# Side-chain swaps in a minibinder for an acylphosphatase

The starting design is a largely helical minibinder of 91 residues, and the modelling finds no dependable way to seat it on its target, an acylphosphatase from Alphaproteobacteria. All structures and outcomes described here are computed, and none rests on a measured affinity.

Target sequence: MKAIDVRVTGRVQGVSFRHWTKEEAERRGLVGWVRNSRDGSVLAHFEGPKDRLDEMKSALGQGPSAASVVEVIAVCAGTVGLEKFEVR

Starting binder: NLDRFDGSESESVRRHRRFIRLFRRFLRREMRRRGIRGRISKREFLRIIERFAREMRREGIDVEGYVEDLIPDVLEFEDEEGFQEMVRRLL

Co-folded model of the target and the binder:
């Protein structure tokens, strides 16, 4: 069980990016949360196996069709022991 | 590590694309019907979202999660020009 904190930059708000993120995380058995930041980026926290976290980072880099992702900045984080993935 | 990632797009990507395609078509229709050619108020845009959700329910197309996320996304836009640009890109 590992965790990462992520910032996704680009045109990522106003396109239901957070719901898409939730679906992608749940497909991989990841828990955590995703929210919009006031600076226009999307912030997220993911907990799960390292290989699934690596896949999640890659998926965020591609994004859904209506988003234009510029950068995914991920850092190691401490696990909180969350039980689900939430849109906040 | 997952066979569903073998180079084909995931189901969530497909569902998101479908949502965007359907919403774009609906939005264009509503704006033409209302005579809206450029800028749209947040209030009018939210009403269009609500009508879209109702139409999708009548047609048995599940977009509720996307609509539920889009509504606060629109309300949280602080920059009027950013909101208008987002709408233009949808059209």

Each variant makes one swap in the best design so far, called the parent, and is compared with it. Swapped residues always belong to the binder.

## 1. D69->S

D69 lies in the binder's fourth helix and has no assignable partners while the pose is uncertain. Set against the parent, D69->S is predicted to underperform. The variant also lacks a reliable pose, so contacts cannot explain the decline, and aspartate stays.

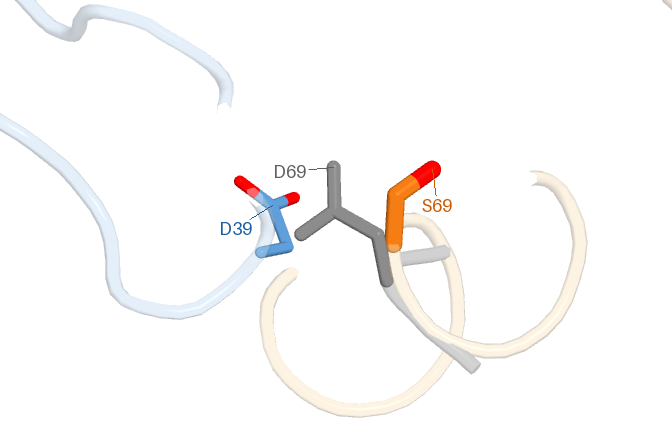
D69->S near target D39, with the old binder laid onto the new pose, the old side chain in gray, the new one in orange and target residues in blue. Dashes in these pictures mark polar contacts in a single prediction; the text follows the consensus of the predictions, so the two can differ.

## 2. P72->R

P72, also in the fourth helix, likewise has no partners that can be trusted. Upon P72->R, the complex is predicted to form far more readily. A definite pose emerges, with R72 hydrogen bonding to the backbone of target V87 and R88, despite lying near the like charge of target R18. Removing proline may regularize the helix, while arginine offers a long reach to backbone carbonyls, and either could contribute. This variant becomes the parent.

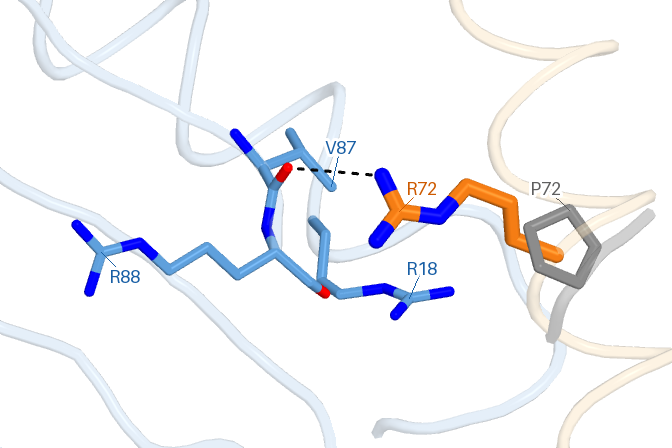
P72->R with target R18, V87 and R88.

## 3. G65->L

G65, in the fourth helix, just grazes target H19. G65->L is predicted to weaken binding greatly. The binder no longer finds a convincing placement, perhaps because there is too little room here for leucine. Glycine is retained.

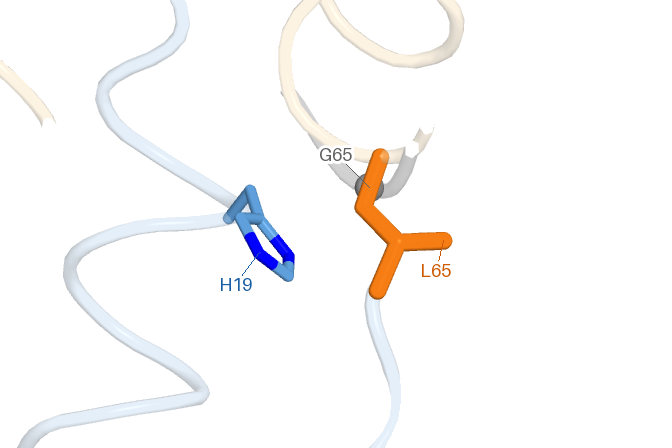
G65->L with target H19.

## 4. F19->L

Binder F19 sits in the second helix and makes only glancing contact with target S16. When F19->L is modelled, it appears to impair binding severely, and the pose becomes uncertain. So faint a contact hardly accounts for this, and the ring may instead support the binder's own helix packing. The parent is unchanged.

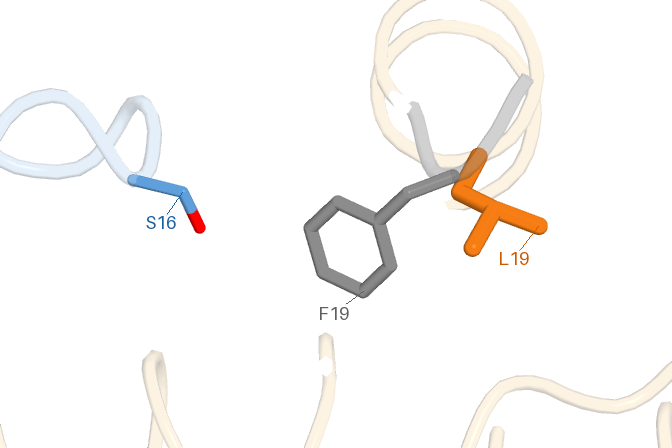
F19->L with target S16.

## 5. V13->T

V13, in the second helix, rests against target W20. The binder bearing V13->T outperforms the parent in the prediction. Threonine keeps valine's branched shape but replaces a methyl with a hydroxyl, and it now hydrogen bonds to W20. A polar partner for the tryptophan, at almost no change in size, probably explains the gain. The new parent carries both R72 and T13.

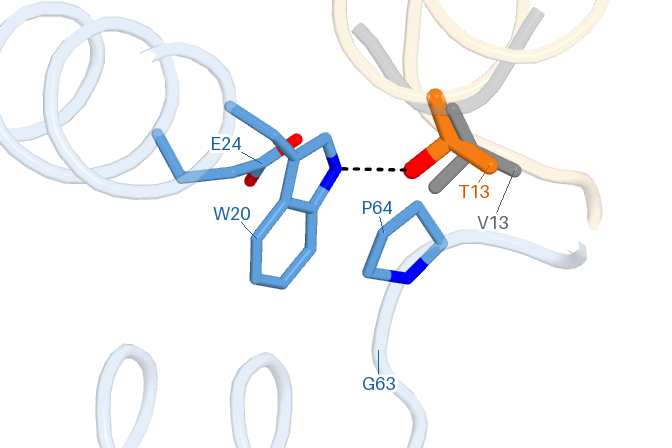
V13->T with target W20, E24, G63 and P64.

## 6. G65->H

G65 still lies at the very edge of contact with target H19. Relative to the parent, G65->H is predicted to do worse. The new ring packs against H19, and binder S12 gains contact with target E23. These additions bring no net benefit, which suggests that a side chain here disturbs the close approach of the helix. The swap is dropped.

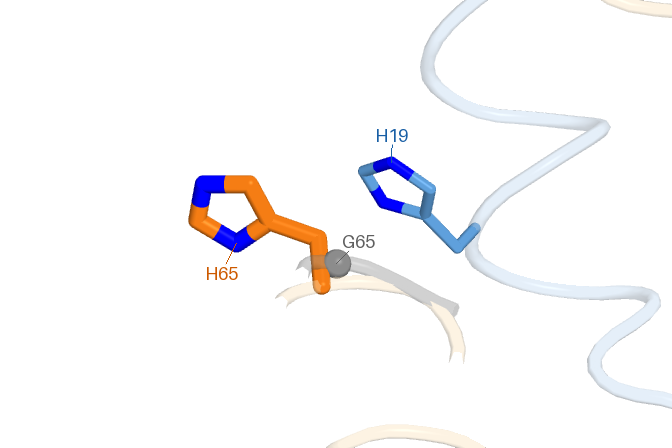
G65->H with target H19.

## 7. H16->E

Binder H16, in the second helix, hydrogen bonds to the backbone of target V15 and lies against W20 and P64. With H16->E, the modelled complex forms less readily. Glutamate keeps the P64 contact but turns toward target S65 and A66, hydrogen bonding to both, and binder R17 meets S65. Meanwhile binder L70 loses its bond to target S16, and D73 loses its bonds to the V15 and S16 backbone. The new contacts seem a poor exchange for this hold on the loop, and histidine stays.

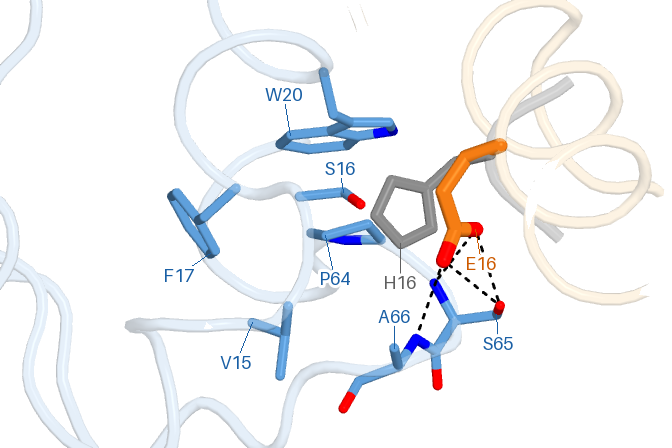
H16->E with target V15, S16, W20, P64, S65 and A66.

## 8. G65->V

This swap places a short, branched side chain at G65, which only skims target H19. The calculation predicts that G65->V weakens binding sharply. Valine packs against H19, and binder L70 and R72 gain packing, but Y66 comes away from target S16 and W20, and S12 shifts from target E24 to E23. Leucine, histidine and valine all fall short, so the likeliest reading is that glycine's small size lets the helix settle. It remains in place.

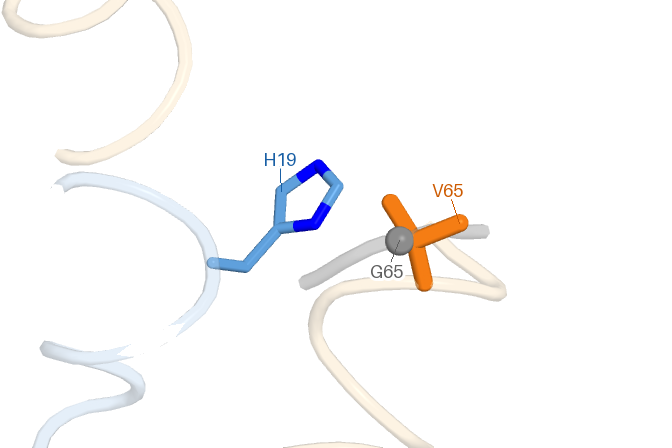
G65->V with target H19.

## 9. L70->E

L70, in the fourth helix, hydrogen bonds to target S16 through its own backbone. In the model, L70->E appears to impair binding. Glutamate only brushes target G14, V15 and S16, and binder D73 loses its bonds to the V15 and S16 backbone. Another carboxylate so close to D73 may unsettle its position against the loop. Leucine is kept.

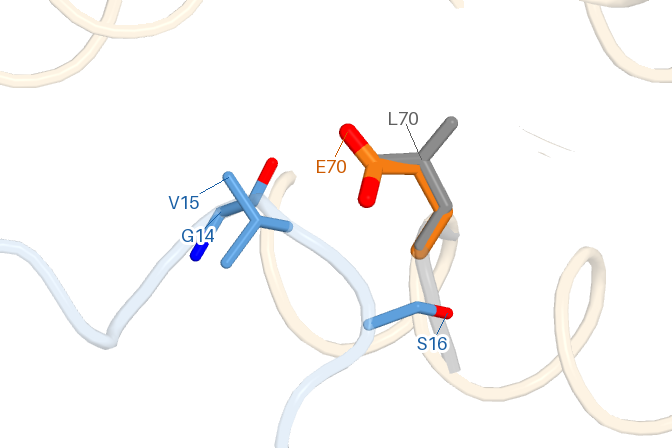
L70->E with target G14, V15 and S16.

## 10. N1->Q

N1, at the binder's amino terminus, has no lasting contact with the target. The binder carrying N1->Q is predicted to perform much like the parent. Glutamine is equally unengaged, as might be expected of a conservative swap at a chain end. The salt bridge from binder E78 to target R38 disappears without evident cost. The swap is not carried forward.

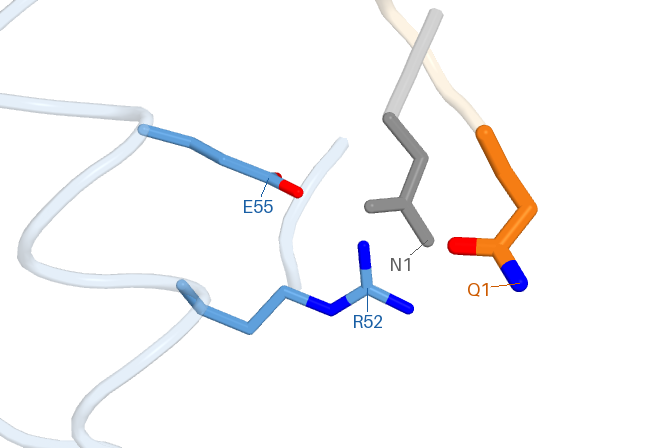
N1->Q with target R52 and E55.

## 11. Y66->I

Y66, in the fourth helix, spreads across target S16, H19, W20 and E23, hydrogen bonding to E23 and, through its backbone, to S16. Y66->I is predicted to fall far below the parent. Isoleucine preserves the backbone bond and the H19 contact but gives up the rest. Nearby contacts rearrange, with binder D69 gaining a bond to target S16 as L70 loses its own. The site appears to need a broad ring with a polar tip, so tyrosine stays.

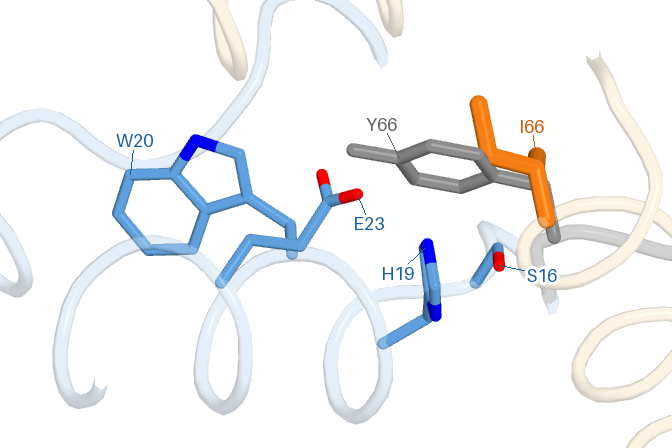
Y66->I with target S16, H19, W20 and E23.

## 12. S10->L

S10, in the loop before the second helix, hydrogen bonds to target E24. After S10->L, the complex is expected to form much less readily. Leucine makes no persistent target contact, although binder S12 picks up E23. A hydrocarbon side chain cannot replace a hydroxyl as partner to a carboxylate, and the serine may also help to start the helix. The parent stands.

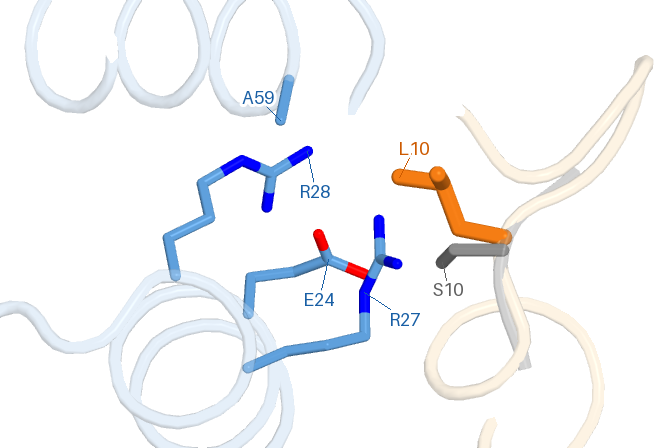
S10->L with target E24, R27, R28 and A59.

## 13. D73->N

D73, in the fourth helix, nestles against target G14 and hydrogen bonds to the backbone of G14, V15 and S16. It also forms a salt bridge with R18 and a hydrogen bond with N36. D73->N is predicted to weaken binding by a wide margin. Only the N36 bond survives, while binder D69 loses its bonds to the target R18 and H19 backbone and L70 lets go of S16. Because asparagine is nearly the same shape, the negative charge is probably what matters, suiting both the backbone amides and the arginine. Aspartate is retained.

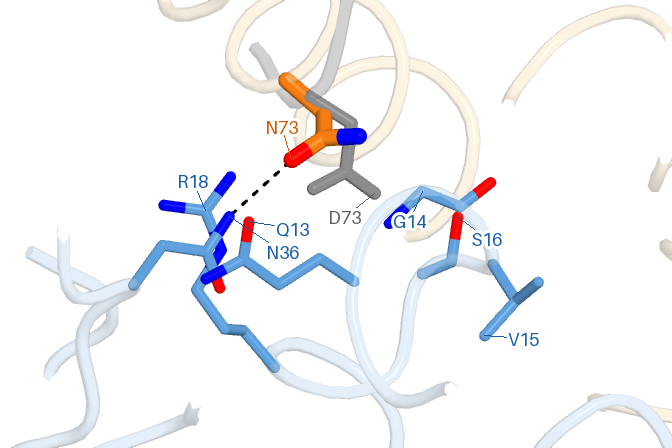
D73->N with target G14, V15, S16, R18 and N36.

## 14. L70->Y

The parent's L70 engages the target through its backbone bond to S16. As modelled, L70->Y appears to leave binding about the same. Tyrosine lies against target G14 and V15 and hydrogen bonds to the G14 backbone, while binder D69 gains bonds to S16 and R18 and F77 reaches G14. However, position 70 no longer bonds to S16, and Y66 stops packing there. Gains and losses seem to cancel, and the parent keeps leucine.

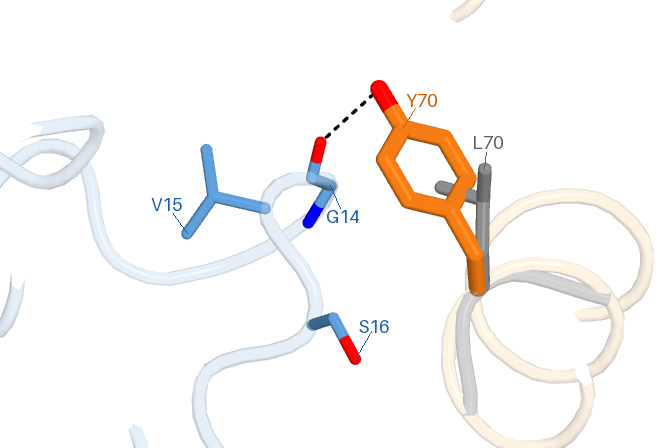
L70->Y with target G14, V15 and S16.

## 15. D3->L

D3, in the first helix, holds no stable contact with the target. The D3->L variant performs on a par with the parent in the prediction. Leucine finds no partner either, so the charge at this position probably matters little to the interface. The swap is not adopted.

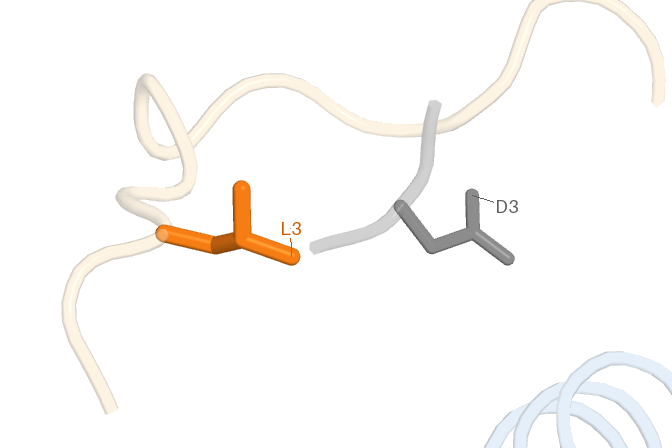
D3->L, with the old binder laid onto the new pose and no target residue near enough to draw.

## 16. E78->Y

E78, in the loop after the fourth helix, forms a salt bridge with target R38. Compared with the parent, E78->Y is predicted to fare far worse, and no trustworthy pose remains. The salt bridge alone is an unlikely explanation, since it vanished harmlessly with N1->Q. The bulky ring may also disturb the loop, and glutamate stays.

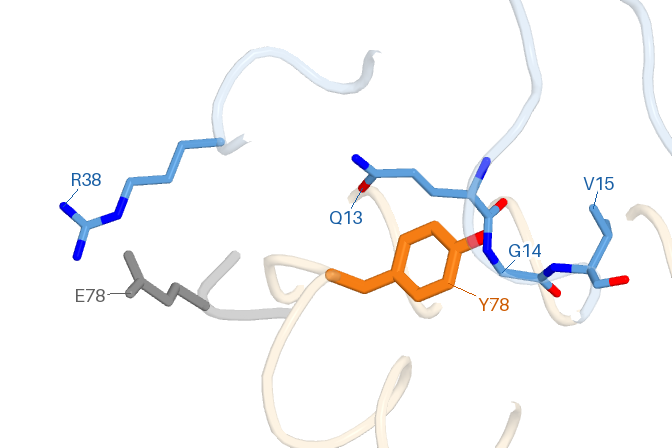
E78->Y laid onto the parent's pose, with target Q13, G14, V15 and R38.

## 17. D73->H

D73 ties the backbone of target G14, V15 and S16 to the binder while also engaging R18 and N36. Upon D73->H, the complex is predicted to form far less readily, and the binder cannot be placed with confidence. Histidine, like asparagine, lacks the negative charge, and its larger ring probably fits the loop poorly. The swap is discarded.

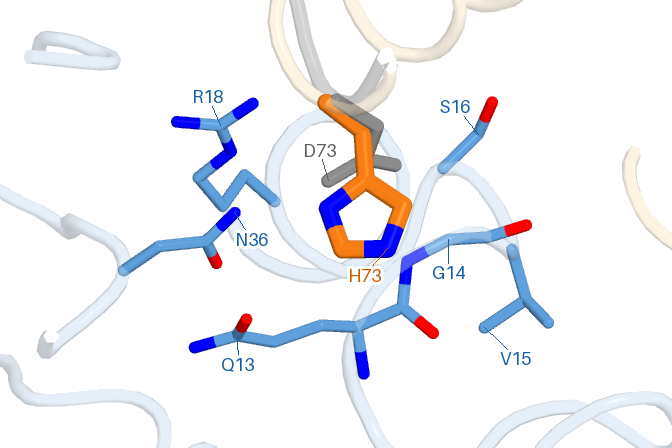
D73->H laid onto the parent's pose, with target G14, V15, S16, R18 and N36.

## The resulting design

The best design carries P72->R and V13->T. It is predicted to bind far better than the starting design and has a confidently modelled interface.

Final binder: NLDRFDGSESESTRRHRRFIRLFRRFLRREMRRRGIRGRISKREFLRIIERFAREMRREGIDVEGYVEDLIRDVLEFEDEEGFQEMVRRLL

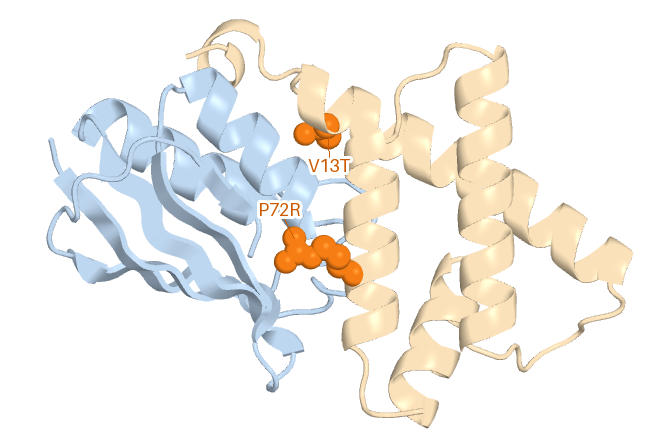
The final complex, with the target in pale blue, the binder in pale orange and the side chains that differ from the start as orange spheres.

## What the target asks of a binder

The predictions favor acidic side chains around the target's G14 to S16 loop and R18. Binder D73 is central, with D69 and E76 also pairing with R18, although E76 was never varied. Farther out, E78 meets target R38, and arginine in place of proline at binder position 72 reaches the target backbone at V87.

Along the target helix bearing H19, W20, E23 and E24, the models favor rings and hydroxyls: tyrosine at binder position 66, histidine at 16, threonine at 13 and serine at 10. They also prefer glycine at 65 and phenylalanine at 19, though both scarcely touch the target. Positions 1 and 3 tolerate the swaps tried, and position 70 accepts leucine or tyrosine.

The predictions argue against neutralizing D73, adding bulk at 65 or 78, placing glutamate at 16 or 70, and trading Y66 or S10 for an aliphatic residue. New contacts are no guarantee of improvement, especially when they loosen the binder's hold on the target loop.